# A nanobody interface on a WbuC-family cupin

The target is a WbuC-family cupin fold metalloprotein from the Parcubacteria group.

Target sequence: MPFTVIDDKLMNDVTAAAQNSSRRRSLYNFHTGNEDKVHRMLNVIEPDSYIQPHKHEDPDKVEVFIPLRGKLLMVIFADDGRIAEHIVIKAGETSPWGVEVPPKTWHMTLALEPDTAVYEVVEGPWDPTTHKKYPTWAPPEDDKEAAKAFIAKIRQELMLY

Starting nanobody: QVQLVETGGGLVQAGGSLRLSCAASGSTFRLLSMGWFRQAPGKEREFVATISKNGKNTYYADSVKGRFTISRDNGKNMVYLQMHSLKPEDTAIYYCAATFQLLATRPEDYHYWGQGTQVTVSS

Here is the predicted structure of the unmutated complex.
């Protein structure tokens, strides 16, 4: 009872929500208030889910990504939108096991397998007007066609068909 | 999985009060943030109020602040919307909704929806 367990029931419930979501992902927040100093989340992401590239700046925030299931692509971009770094993490296989993204760093997360589940930690507090900064070279989430094309471009550039 | 059933809608005079209830079935309720949305004829669903899974954090649309109160009873798997000072503009179908995301305000962030209950405020 004192533990909040990441068990099969939680994983399955959040996965079903992600599969049926128009955003093709579902985020379970372990914290109960936006003012909490440490935000912890389970994010289940389908391969067609577009999480818009962003950075955490002013306030500066560090973010941790540890895949629990599936296969995650993390991309770091230069300020002009060129891919500067990338890493693929297959959960539970071998190194690498996860990443930490420093503040002020343009990054994108993309699921490479169905039902990819990621344990994420980010600094709080959360404020929707300041939490994420968005670049001009990536489409907004509500432009579905541009988002799909952007994902395809990233996969092609990194040879992750 | 969770199923949501709203009750308590009806016809009320402007300035009146009404309390909506949402019964949740399933074992997941305590993991879920809950919200109320409404939809007037010819309009999109609009956010009304949301409450965190532990019941301690709430957020309201500006149009209802000070008039509506969301609450929950985790022992009974119930969510409530207490509405006061009702206006004709509050006339809509009211939907109970659930999500794993904290204090979400967009309909696309909610994964489970009730069938709705009609609220009609007469002038």
């Amino acid at each position: 009872m004192p533990f909040t367990v990441i068990d099969d029931k939680l994983m399955n419930d959040v996965t079903a929500a992600a599969q049926n979501s128009s955003r093709r992902r579902s985020l379970y927040n372990f914290h109960t208030g936006n003012e909490d100093k440490v935000h912890r989340m389970l994010n289940v992401i389908e391969p067609d889910s577009y999480i818009q590239p962003h950075k955490h700046e002013d306030p500066d925030k560090v973010e941790v990504f540890i895949p629990l299931r599936g296969k995650l692509l993390m991309v770091i971009f230069a300020d002009d939108g060129r891919i500067a770094e990338h890493i693929v993490i297959k959960a539970g296989e071998t190194s690498p096991w996860g990443v930490e993204v420093p503040p002020k760093t343009w990054h994108m997360t993309l699921a490479l397998e169905p039902d990819t589940a990621v344990y994420e930690v980010v600094e709080g507090p959360w404020d929707p007007t300041t939490h994420k900064k968005y670049p001009t070279w990536a489409p907004p989430e509500d432009d579905k066609e541009a988002a799909k094309a952007f994902i395809a471009k990233i996969r092609q550039e990194l040879m992750l068909y | 999985q969770v199923q949501l059933v709203e009750t308590g809608g009806g016809l009320v005079q402007a300035g009146g009060s009404l309390r909506l209830s949402c019964a949740a079935s399933g074992s997941t309720f305590r993991l879920l943030s809950m919200g109320w949305f409404r939809q007037a004829p010819g309009k999109e669903r609009e956010f009304v109020a949301t409450i965190s899974k532990n019941g301690k954090n709430t957020y309201y649309a500006d149009s209802v602040k000070g008039r509506f109160t969301i609450s929950r009873d985790n022992g009974k798997n119930m969510v409530y919307l207490q509405m006061h000072s009702l206006k004709p503009e509050d006339t809509a179908i009211y939907y109970c909704a659930a999500t794993f995301q904290l204090l979400a305000t967009r309909p696309e962030d909610y994964h489970y929806w009730g069938q709705g209950t009609q609220v009609t405020v007469s002038s």

The site comprises a target helix bearing D13, V14 and A17, a strand from R25 to N29, and flanking loops that carry R23 and T32. The nanobody's CDR1 lies by the helix, CDR2 meets the T32 loop, and CDR3 follows the strand. Numbering is sequential along each chain.

All structures and binding outcomes are computed, not measured. Each candidate is made from, and compared with, the best design so far, called the reference.

## CDR1 and the CDR3 core

With L31R in place, the binder is predicted to bind better. In CDR1, leucine packs on target Y28, whereas the longer, polar arginine hydrogen-bonds to the backbone of target F3 and rests against T4. CDR2's hydrogen bonds also rearrange, and binder S27 loses its bond to target K9, so the gain may not be purely local. R31 is carried forward.

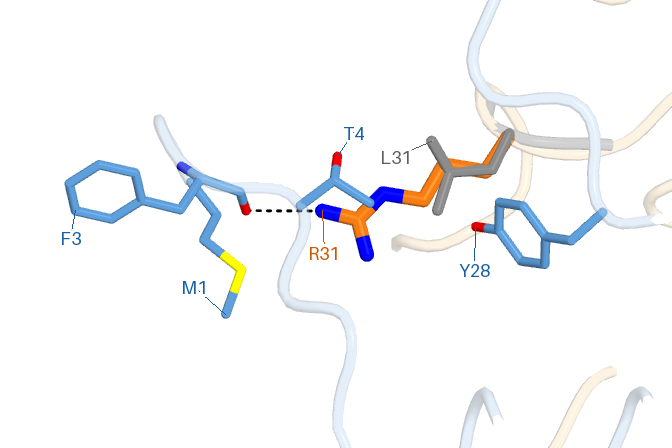
L31R near target F3, T4 and Y28, with the old binder overlaid on the new pose (old side chain gray, new orange, target blue). Here and below, any dashes link polar atoms that lie close in one sampled model; some don't hold up in repeat predictions, and the text doesn't count them.

F100Y+L102V+E108I, all in CDR3, tightens the modelled hold. Y100 keeps phenylalanine's contacts with target Y28 and the N29 backbone, and also packs on V14 and A17. V102 adds target H31 to its neighbours, while I108 trades hydrogen bonds with target S22 for packing on R23. The pose shifts, taking binder R31 away from F3 and T4 into a salt bridge with target D7 and against L10 and Y28. No mutation can be credited alone, and all three enter the reference.

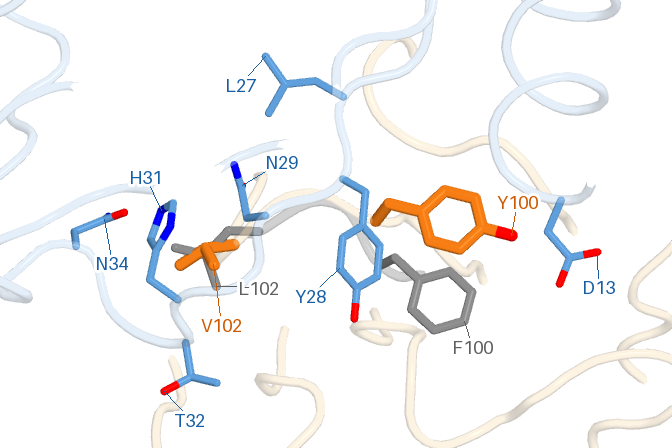
F100Y and L102V beside target D13, Y28, N29, H31 and T32.

## The T32 loop and the R23 flank

Relative to the reference, K53R+V102L+I108L weakens the predicted interaction. In CDR2, K53 hydrogen-bonds to the backbone of target N29, F30 and H31 and packs on T32. Arginine gains Y28 but gives up H31 and T32, and binder S52 and N54 also lose T32. Both leucines keep their predecessors' contacts, which suggests, without isolating it, a poorer fit of the broad guanidinium group.

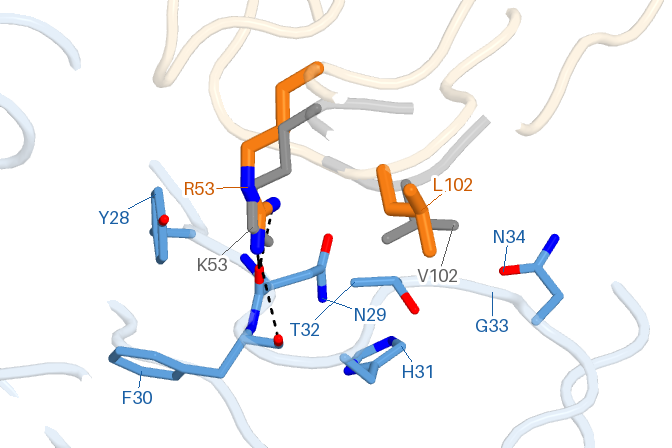
K53R and V102L along target Y28 through N34.

The binder carrying I108S is expected to bind worse. Isoleucine packs on target R23, which serine scarcely reaches. An arginine's stem offers a nonpolar surface, and serine is probably too short and polar to use it.

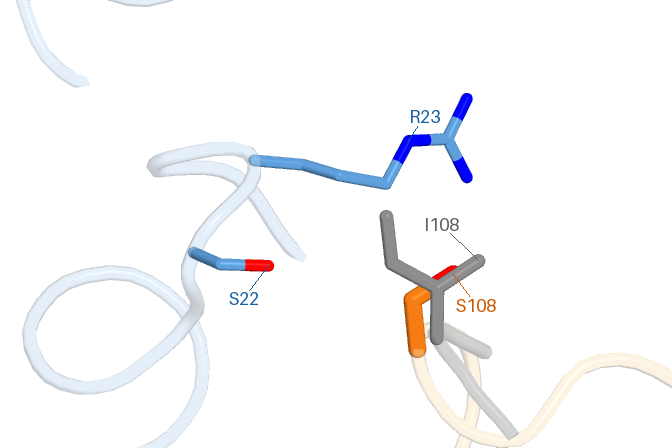
I108S next to target S22 and R23.

For S52R+D109E, the computed hold is looser. In CDR2, R52 still packs on target T32 and adds a bond to its backbone, but neighbouring K53 loses its bonds to N29 and F30. In CDR3, E109 fails to keep aspartate's salt bridge with target R23 despite having the same charge. Binder R31 also loses its bridge to D7, so the new contacts may not repay the disruption.

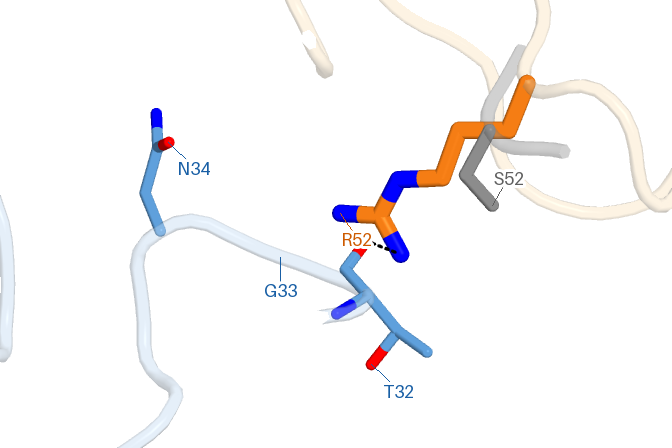
S52R beside target T32, G33 and N34.

K53H+Q101L makes the predicted interaction far weaker than the reference's. No reliable pose emerges, so new contacts cannot be read. Q101 only grazes target R23, L27 and N29, which makes the loss of lysine's backbone bonds the likelier cause, though the two mutations are not separated.

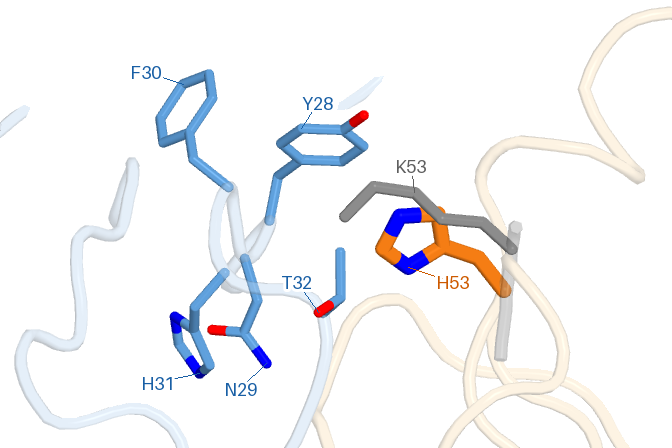
K53H with target Y28 through T32.

## The helix face and its surroundings

With Y100L, the binder is modelled as binding much worse. Leucine retains the backbone bond to target N29 and packing on V14 and Y28, but loses A17. Binder V102 also loses contact with target H31 and G33, and H111 its packing on S26. A broad ring may be needed to fill the space between helix and strand and to steady the rest of CDR3.

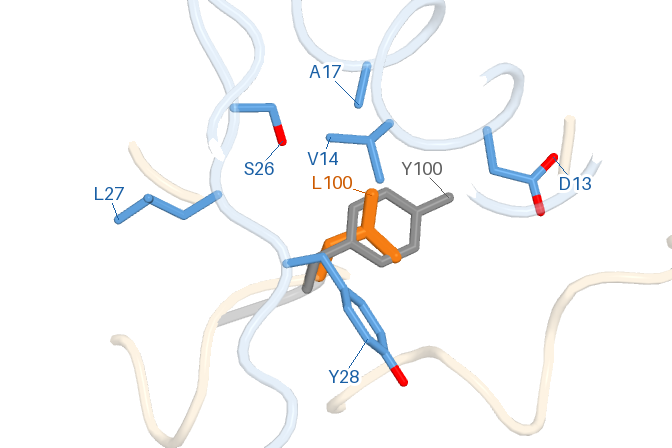
Y100L among target V14, A17, S26 and Y28.

I108W loosens the predicted grip. Tryptophan keeps the packing on target R23 and also reaches E141, but binder K53 loses its bond to F30 and Y100 its contact with V14. Bulk at this edge may unsettle the centre of the interface.

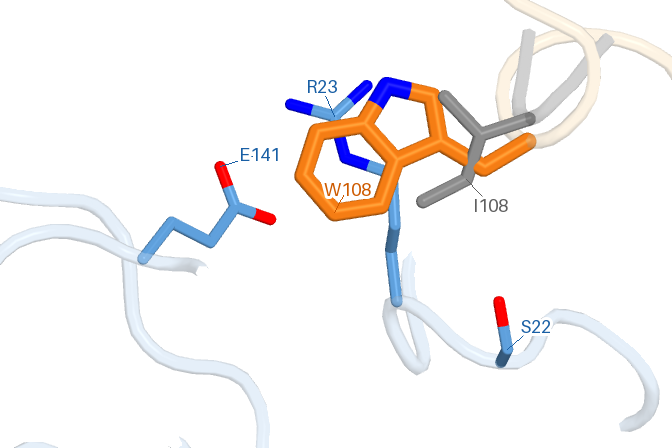
I108W near target S22, R23 and E141.

Against the reference, K53F+I108V+Y112N gives a much weaker computed interaction. F53 packs on target T32, but its side chain cannot donate hydrogen bonds, and those to the target backbone disappear. Binder S52 and N54 lose contacts with T32 as well. V108 still packs on R23, while N112 in CDR3 gives up tyrosine's faint contact with the helix. Position 53 is the most plausible source of the decline.

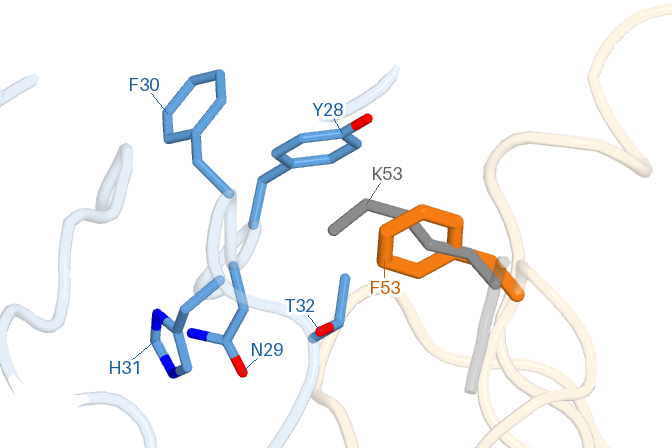
K53F facing target Y28 through T32.

With Y100Q in place, predicted binding is far worse, and the binder has no dependable pose. A flexible amide is presumably a poor substitute for a ring against the largely nonpolar surface of target V14, A17 and Y28.

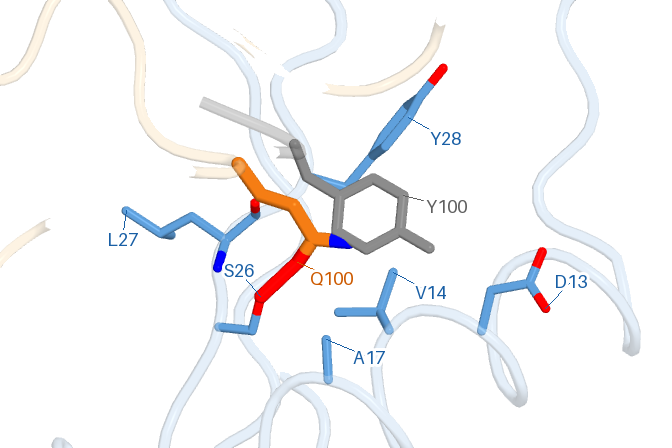
Y100Q with target V14, A17, L27 and Y28.

The modelled hold of S27F+R31K+Y100R is much looser, with no pose firm enough to interpret. In the reference, S27 only brushes target K9, whereas R31 bridges to D7 and Y100 lies between helix and strand. Losing the ring could suffice, given the single mutations at position 100, but the CDR1 mutations cannot be judged separately.

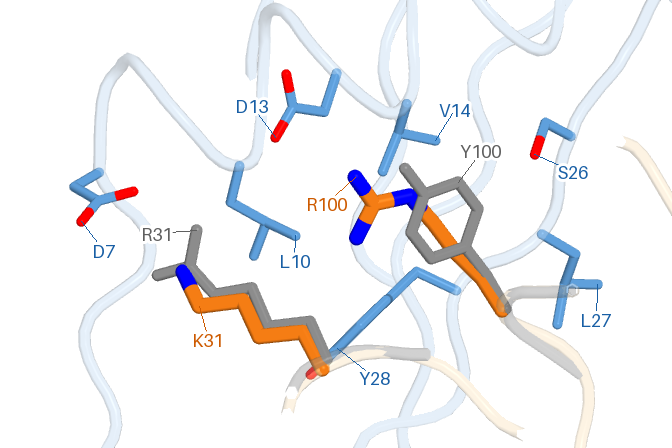
R31K and Y100R, overlaid on the reference pose, near target D7, L10, V14 and Y28.

K53G leaves the predicted interaction far weaker than the reference's, and the pose uncertain. Glycine removes both the amine that bonds to the backbone of target N29 to H31 and the stem that packs on T32. This single mutation supports a central role for lysine, although glycine may also make CDR2 more flexible.

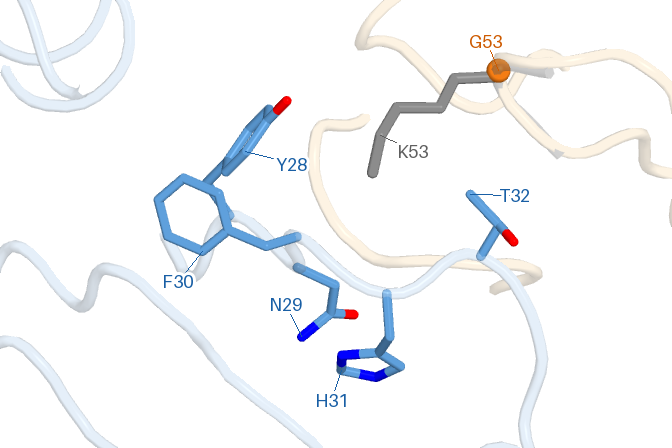
K53G, overlaid on the reference pose, beside target Y28 through T32.

## CDR3 along R23 and the strand

Carrying Q101E+D109T, the binder is expected to bind better. Where glutamine only grazes the target, E101 forms a salt bridge with R23 and packs on L27. T109 gives up aspartate's bridge to that same arginine and hardly contacts it. The charge pairing thus moves next to Y100, where it may better secure the loop. The pair is carried forward, with neither mutation tested alone.

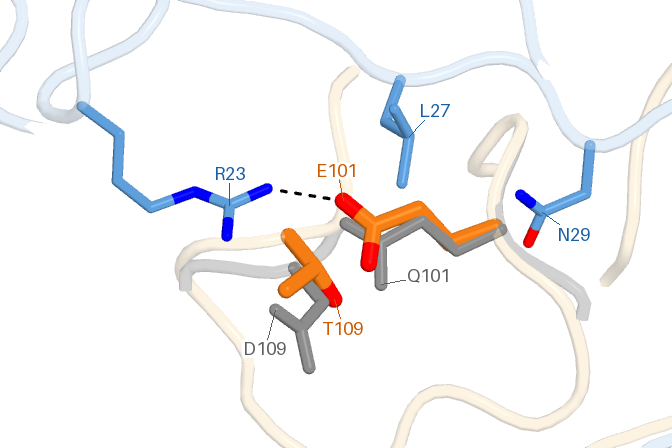
Q101E and D109T around target R23, L27 and N29.

S27L+Y100R+R106G greatly loosens the computed hold, and no trustworthy pose is found. G106 removes a positive charge near target R23, which could in principle relieve repulsion, and L27 replaces a marginal contact with K9. Any benefit is probably masked by the loss of Y100's ring.

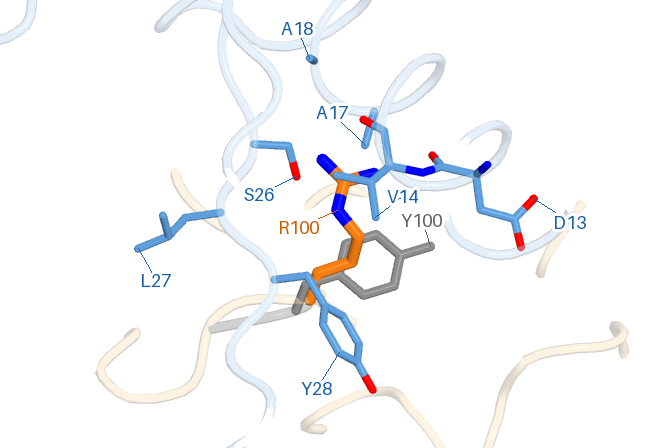
Y100R, overlaid on the reference pose, near target V14, A17 and Y28.

Relative to the reference, Y100H+L103E weakens the modelled interaction. Histidine keeps target V14, Y28 and the N29 backbone bond and adds a hydrogen bond to S26, but loses A17. Where L103 only skims target N34, glutamate bonds to its backbone and packs on G33. Meanwhile, binder S52, K53 and N54 lose contacts with T32. The smaller ring may preserve only part of tyrosine's role, though E103 could also disturb CDR2.

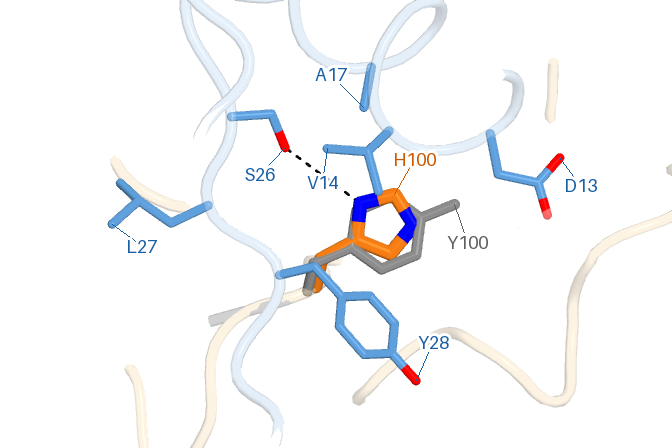
Y100H among target V14, A17, S26 and Y28.

## The assembled interface

The best design overall is L31R+F100Y+Q101E+L102V+E108I+D109T. It is predicted to bind far better than the starting nanobody, and its interface is modelled with confidence.

Final sequence: QVQLVETGGGLVQAGGSLRLSCAASGSTFRRLSMGWFRQAPGKEREFVATISKNGKNTYYADSVKGRFTISRDNGKNMVYLQMHSLKPEDTAIYYCAATYEVLATRPITYHYWGQGTQVTVSS

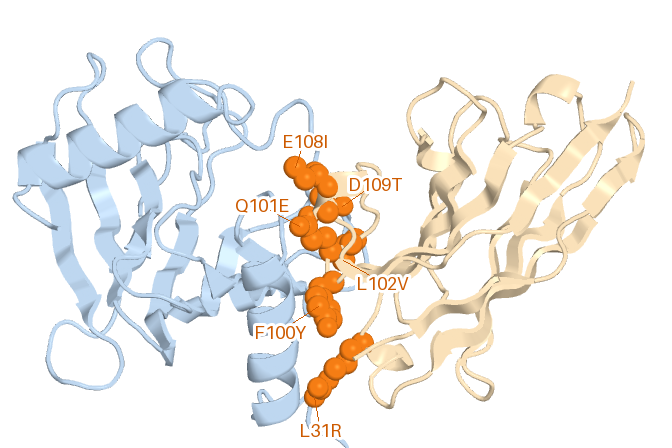
The whole final complex, with the target pale blue, the binder pale orange and side chains that differ from the start as orange spheres.

## What the target wants

The predictions rest most heavily on binder positions 100 and 53. Position 100 favors a large aromatic ring, here tyrosine, against target V14, A17 and Y28, with the backbones of residues 100 and 102 bonding to N29. Position 53 favors lysine, whose slender stem and terminal amine suit the exposed backbone from N29 to H31. Binder S52, N54 and N57 complete the contact with T32.

Around this core, the models favor arginine at 31, within reach of target D7, and glutamate at 101, paired with threonine at 109, to engage R23. A medium-sized hydrophobic side chain such as isoleucine suits position 108.

The predictions disfavor replacing K53, putting aliphatic or flexible polar residues at 100, and using either a small polar or a very bulky residue at 108. They also argue against adding peripheral contacts at the expense of those made by K53 and Y100.